Researcher: The target is a predicted nucleic acid-binding protein from Cytophagales, containing a PIN domain.

Target sequence: MTTNFALETNVLLYLYDSSDQAKRHVSESIIALNPIISTQVVSEFINVTKRLMKLPKKEVLFKCNRVFDRCQIVSVDQDILDHSYYILKKYDFQIFDSIIISSTLAAGCNTLYSEDLQHNQLIEGKLNIINPFLQPQ

Starting minibinder: RNELESLDEIQKRAREYILKLARKFKEDGGTAEEFLEEYSPVLPFFARNFGMDVKELKELIKKAD

The predicted pose of the binder on its target:
Amino acid sequence: MTTNFALETNVLLYLYDSSDQAKRHVSESIIALNPIISTQVVSEFINVTKRLMKLPKKEVLFKCNRVFDRCQIVSVDQDILDHSYYILKKYDFQIFDSIIISSTLAAGCNTLYSEDLQHNQLIEGKLNIINPFLQPQ
Amino acid sequence: RNELESLDEIQKRAREYILKLARKFKEDGGTAEEFLEEYSPVLPFFARNFGMDVKELKELIKKAD
């Protein structure tokens, strides 16, 4: 059984945010439900974690792997990279965001959780970008 | 690629997760009201994104051992 939702990197980073309990709890809840993340997100999360934590490289990777164990990882391959150029041209996303969106589409997800991208933007008639931190009206 | 998870399956996993958290919170000395306040953003998120019945879930949390 494959989940139908994916994350971008910033949603994962709230797991570390001791000052924003509400967003941390939402991110923890999403992770508990085994979201899809691309290897692009994996690389970004490791890089940011390394910069934020002054820990030995073995400890950084160990901590990151504890988060990844809760996720379903999908690889970025050449077909995804080729498709990301189409997404970049059509929607004018940043390069890494285009790769994440293309990976998410290829995985068959209908939701990508992101704080920074446009809430409720529908990509290719298939993928809805959702800010998981917005409170209901 | 495997078949996508259904709404019912997501709801079940989300319910199990939050009830597990509530039980742990109470074992650590918290009340159901304190839990509901601390985790207040999770229940609306589950409702919006997974179609969860928030009233039903709150009642289950209050009754959880």

Modeller: All the structures and binding outcomes here are computed, not measured.

Researcher: Should the binder edit R13H be considered a downgrade from the starting design?

Modeller: Yes, a large predicted downgrade. Arg13, in the binder's first helix, lies against target Leu33 and hydrogen-bonds to its backbone and to Asn34. With histidine, no reliable complex emerges. The shorter side chain probably cannot reach the same partners, so Arg13 stays.

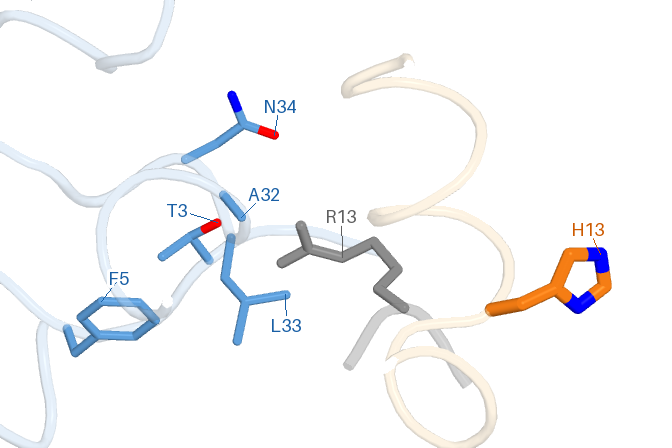
The R13H edit near target Leu33 and Asn34, with the old side chain gray, the new one orange and target residues blue. The close-ups each come from a single predicted structure, whose polar contacts are dashed; the text follows the consensus of the predictions, so the two can differ.

Researcher: Does a variant with E5N, A14K and F50Y hold the target more tightly?

Modeller: Seemingly not; its predicted grip loosens sharply, and the edits are dropped. Originally, binder Glu5 grazes the target's N-terminus, Ala14 meets target Leu33, and Phe50 rests against target Phe5 and Leu33. The variant has no dependable placement. A lysine or an added hydroxyl could disturb that hydrophobic patch, but no single edit can be blamed.

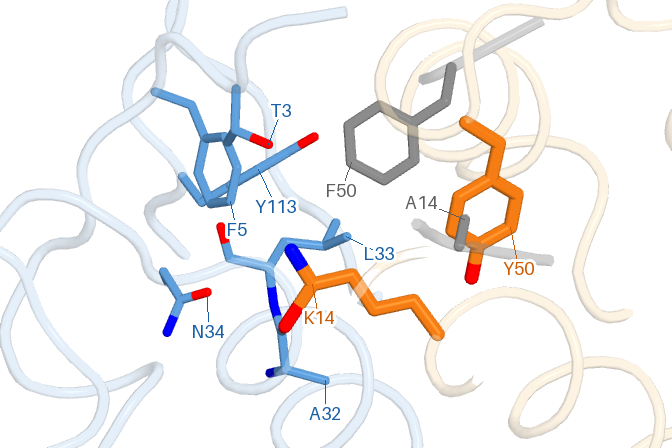
A14K and F50Y near target Phe5, Leu33 and Tyr113.

Researcher: Tell me whether L4T gains or loses affinity.

Modeller: It gains predicted affinity and becomes the best design so far. In the binder's N-terminal loop, Leu4 touches target Thr2 and Asn4, while threonine keeps only Asn4. A small polar residue may suit these polar neighbours better than leucine, though the contacts alone don't explain the gain.

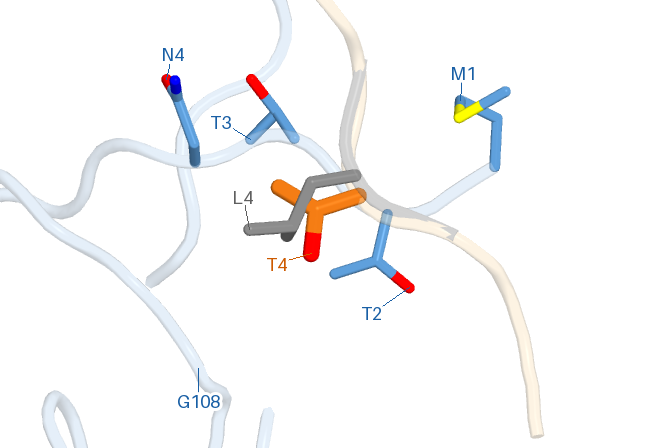
L4T beside target Thr2, Thr3 and Asn4.

Researcher: Determine whether binding rises after E5K.

Modeller: No, predicted binding falls steeply, and the binder no longer settles into a convincing position. In the best design so far, loop residue Glu5 touches target Met1, hydrogen-bonds to Thr3 and pairs backbone to backbone with Thr2. Lysine reverses the charge and cannot accept hydrogen bonds through its side chain, which may unsettle this arrangement. Glu5 stays.

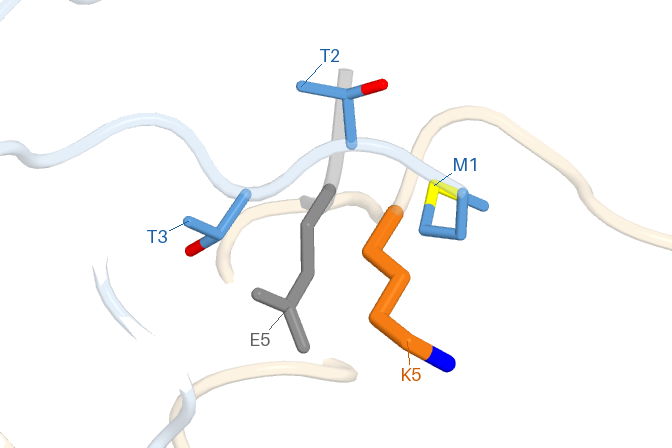
E5K near target Met1, Thr2 and Thr3, with the variant laid onto the earlier design's pose.

Researcher: Quick question: do N2H, T4F and F46Y together make it bind better?

Modeller: Yes, predicted binding goes up, and all three carry forward. Binder Asn2 has no lasting contact, whereas histidine reaches target Thr2 and Ala107. Phe4 extends the contact with target Asn4 to Thr2, Thr3 and Gly108. In the second helix, Tyr46 meets target Ser29 just as phenylalanine does. The broader footprint of the loop's rings is a plausible cause, but this trial cannot divide the credit.

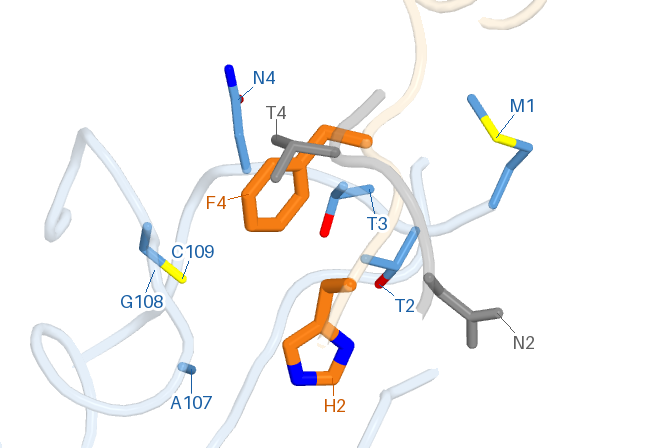
T4F and N2H near target Thr2, Asn4, Ala107 and Gly108.

Researcher: Is I10T a downgrade from the best design so far?

Modeller: No, essentially a lateral move in the prediction, so it is not adopted here. Ile10, in the binder's first helix, only brushes target Asn4 and Leu33, and threonine brushes Leu33. Binder Glu5 picks up a contact with target Thr3. Position 10 seems too peripheral for this swap to matter much.

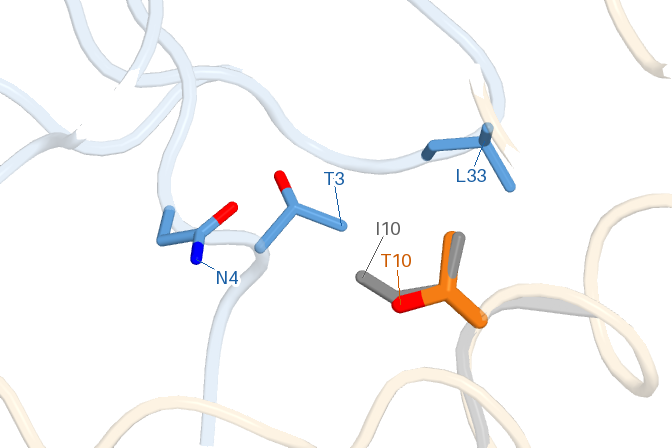
I10T near target Thr3, Asn4 and Leu33.

Researcher: Does I10T combined with R48Q hold on more tightly?

Modeller: Seemingly yes; the predicted grip tightens, and both edits are kept. Binder Thr10 again skims target Leu33. At position 48 in the second helix, arginine and glutamine alike make only glancing contact with target Leu134 and Pro136. Since I10T alone changes little, R48Q or the pairing is the likely source, but the contacts do not show why.

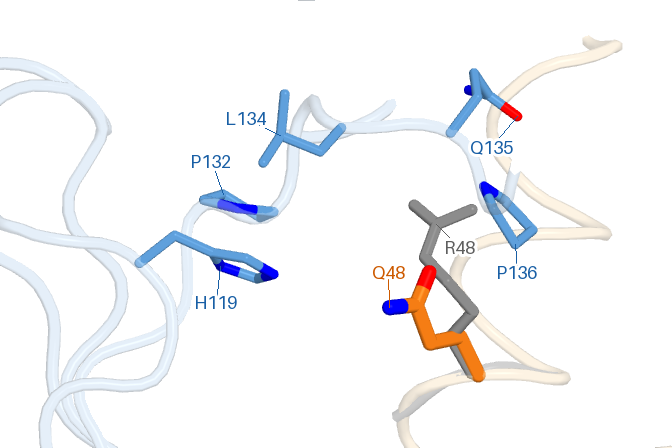
R48Q near target Leu134, Gln135 and Pro136.

Researcher: Does P44N gain or lose affinity?

Modeller: It gains predicted affinity and is now the best design so far. Pro44, within the binder's second helix, hardly reaches target Gln135 and Pro136. Asparagine sits against both and hydrogen-bonds to Gln135. Target Val26 trades binder Pro41 for Val42, and binder Ala14 leaves target Leu33. The amide probably helps by engaging the target's C-terminal tail, and removing a proline may also ease the helix.

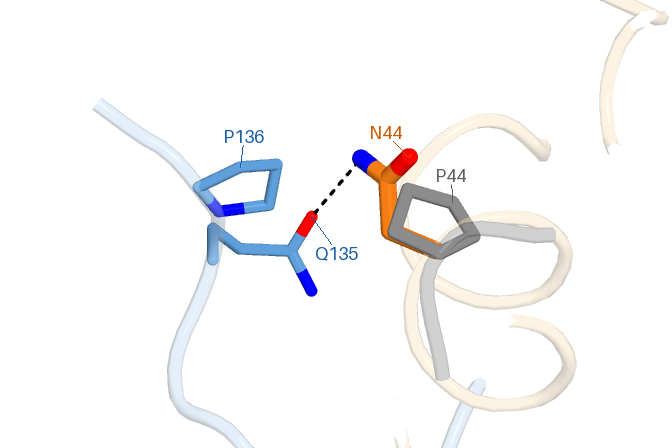
P44N beside target Gln135 and Pro136.

Researcher: Determine whether binding rises after E3R.

Modeller: No, predicted binding stays flat, so Glu3 remains. This binder loop position shares a backbone hydrogen bond with target Thr2, which survives the swap. Arginine adds contact with target Met1, and binder Glu38 adds packing with target His25, to no clear benefit. A contact made through the backbone may explain why reversing the charge is tolerated.

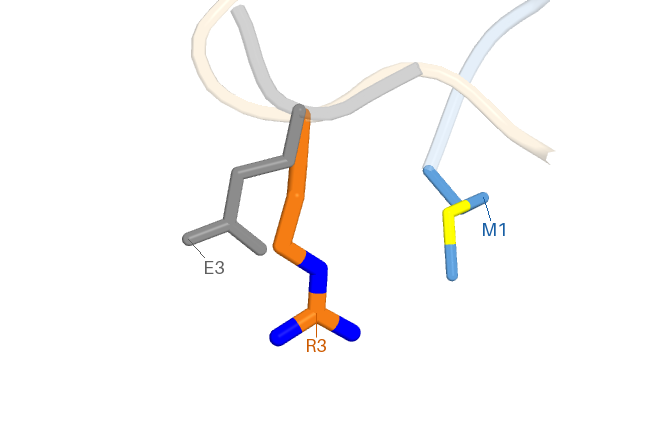
E3R beside target Met1.

Researcher: Do F4L, E38N and F50Y together make it bind better?

Modeller: No, it is predicted to bind far worse, and none is kept. Binder Leu4 retains target Thr2 and Asn4 but gives up Thr3 and Gly108. In the second helix, Glu38 touches target Gln21 and hydrogen-bonds to His25, while asparagine only grazes His25. Tyr50 keeps target Leu33 and gains a hydrogen bond to Tyr113, but loses Phe5. The binder loop's backbone pairing also shifts from target Thr2 to Thr3. With several sites disturbed, the cause cannot be isolated.

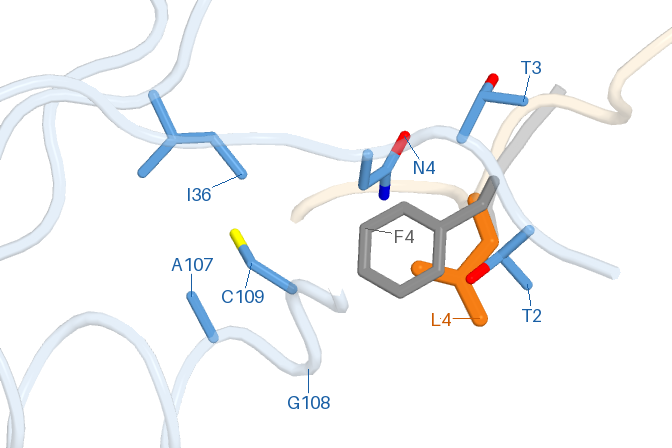
F4L near target Thr2, Thr3, Asn4 and Gly108.

Researcher: Should F50L count as a downgrade?

Modeller: Yes, a large one in the prediction, so Phe50 stays. Its ring lies against target Phe5 and Leu33, whereas leucine holds no stable contact. Binder Phe45 now touches target Phe5, but binder Arg13 loses its bond to the target Leu33 backbone, and Tyr17 and Glu38 lose contacts too. Being hydrophobic appears insufficient here; the patch probably needs the ring's reach and shape.

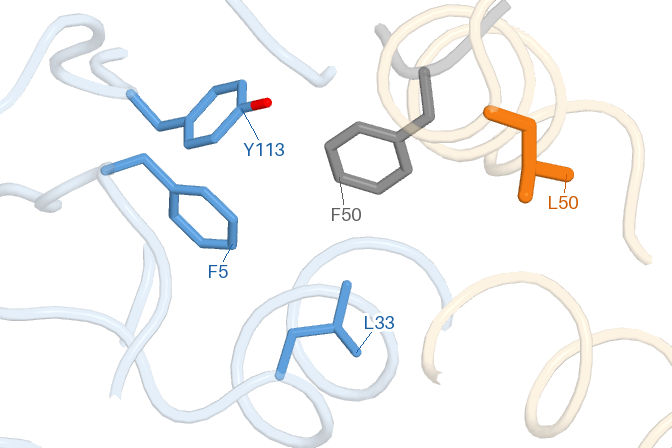
F50L near target Phe5, Leu33 and Tyr113.

Researcher: Does Y46F hold the target more tightly?

Modeller: Seemingly not; its predicted grip stays similar, and Tyr46 is retained. Either ring rests on target Ser29, and binder Ala14 regains target Leu33. The hydroxyl looks dispensable, which suggests that the earlier gain from N2H, T4F and F46Y came mainly from the loop edits.

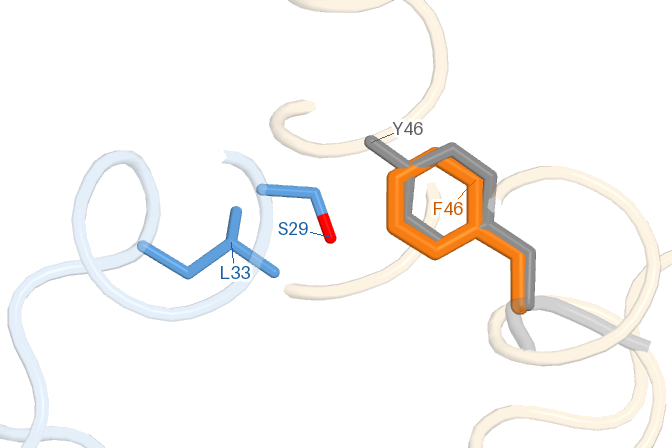
Y46F near target Ser29 and Leu33.

Researcher: Tell me whether E38L with N49I gains or loses affinity.

Modeller: It loses a great deal of predicted affinity, and no trustworthy binding geometry remains. Binder Glu38 normally hydrogen-bonds to target His25, while binder Asn49 both touches and hydrogen-bonds to target Tyr113. Leucine and isoleucine side chains cannot make such bonds, so either loss, or both, could be responsible. Neither edit is kept.

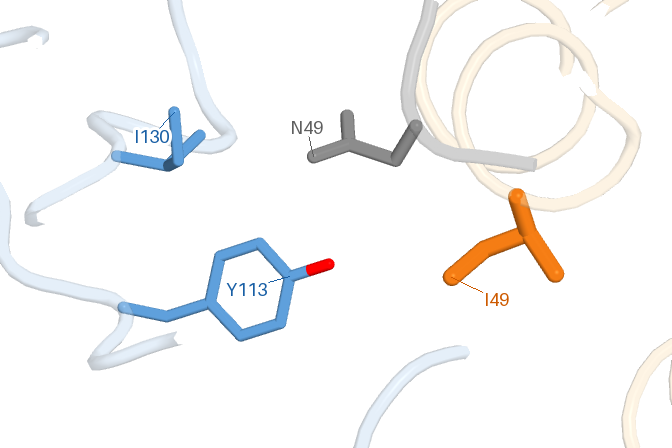
N49I near target Tyr113 and Ile130.

Researcher: Does binding rise after Q48K?

Modeller: No, the prediction stays flat, and Gln48 remains. Glutamine skims target Leu134, Gln135 and Pro136, while lysine skims His119 and Leu134. Binder Asn44 loses some packing with target Gln135, and binder Glu5 gains some with target Thr3. Since lysine is tolerated, the earlier gain with R48Q is unlikely to reflect simply removing a positive charge.

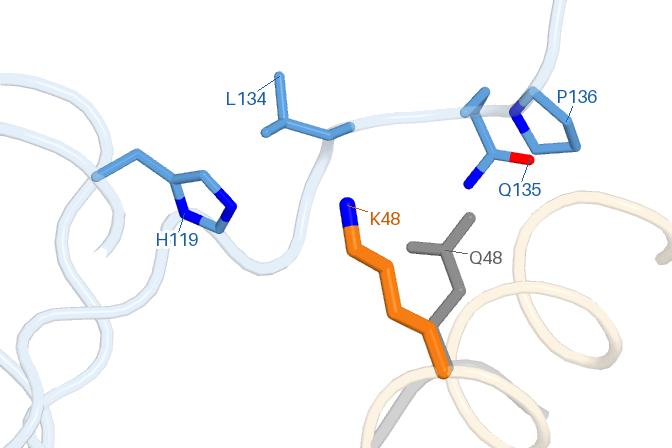
Q48K near target His119, Leu134, Gln135 and Pro136.

Researcher: Quick question: does E3R with E38D make it bind better?

Modeller: No, predicted binding stays about the same, so neither is adopted. Binder Arg3 again touches target Met1 and keeps the backbone bond to Thr2. The shorter Asp38 loses target Gln21 but still engages His25, now by a hydrogen bond involving backbone, and binder Tyr39 also bonds to His25. As E3R alone is neutral, aspartate seems acceptable, perhaps because His25 still has polar partners.

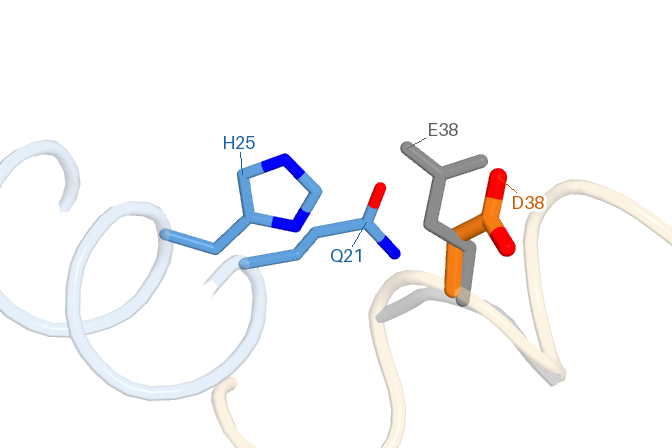
E38D near target Gln21 and His25.

Researcher: Is Y39F a downgrade from the best design so far?

Modeller: No, it is predicted to be essentially a lateral move, and Tyr39 stays. Both rings lie against target His25 from the binder's second helix, and binder His2 gains a contact with target Ile36. The hydroxyl apparently contributes little.

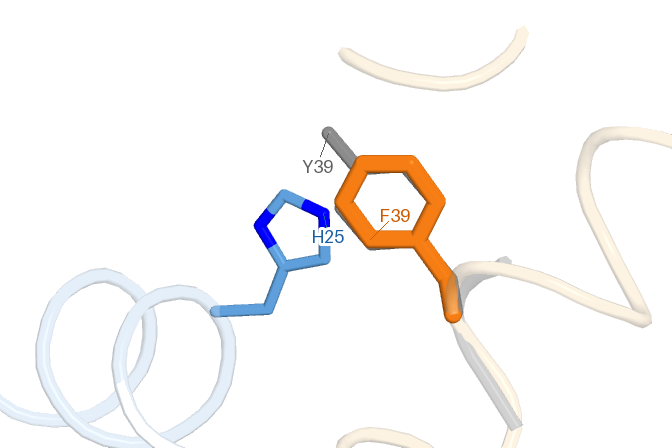
Y39F beside target His25.

Researcher: Which design is best overall, and what does this target want?

Modeller: The best emerges from the P44N trial and differs from the start by N2H, L4F, I10T, P44N, F46Y and R48Q. It has a confidently modelled interface and is predicted to bind far better than the starting design.

Final sequence: RHEFESLDETQKRAREYILKLARKFKEDGGTAEEFLEEYSPVLNFYAQNFGMDVKELKELIKKAD

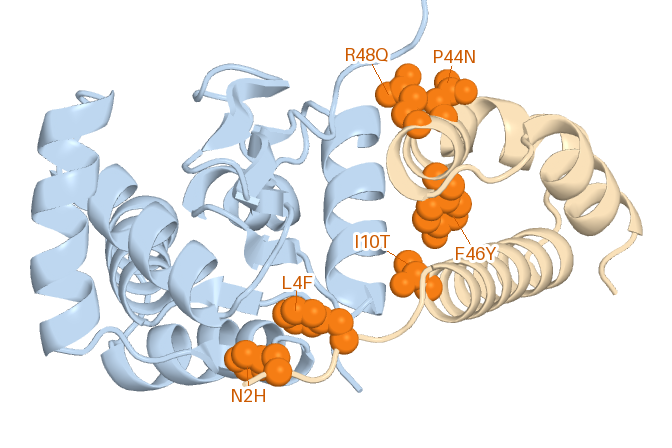
The whole final complex, with the target pale blue, the binder pale orange and side chains that differ from the start as orange spheres.

Modeller: The predictions favor an aromatic centre bordered by hydrogen bonds. Binder Phe50 covers target Phe5 and Leu33. Binder Phe45 meets target Val26, Ile30, Tyr113 and Pro132, and Tyr17 meets Ser29 and Ala32, though neither is tested by an edit. Around them, the favored binder residues are a long donor, Arg13, for target Leu33 and Asn34; an amide, Asn44, for target Gln135; and Glu5 beside the target's N-terminus. Evidence from combined edits also supports rings at binder positions 2 and 4, an acid at 38 for target His25, and Asn49 for target Tyr113.

There is latitude at binder positions 3 and 10, glutamine or lysine serves at 48, and phenylalanine or tyrosine at 39 and 46. The predictions argue against histidine at 13, lysine at 5, leucine at 50, and making 38 and 49 hydrophobic together. Tyrosine at 50 is also suspect, although it only appears alongside other edits.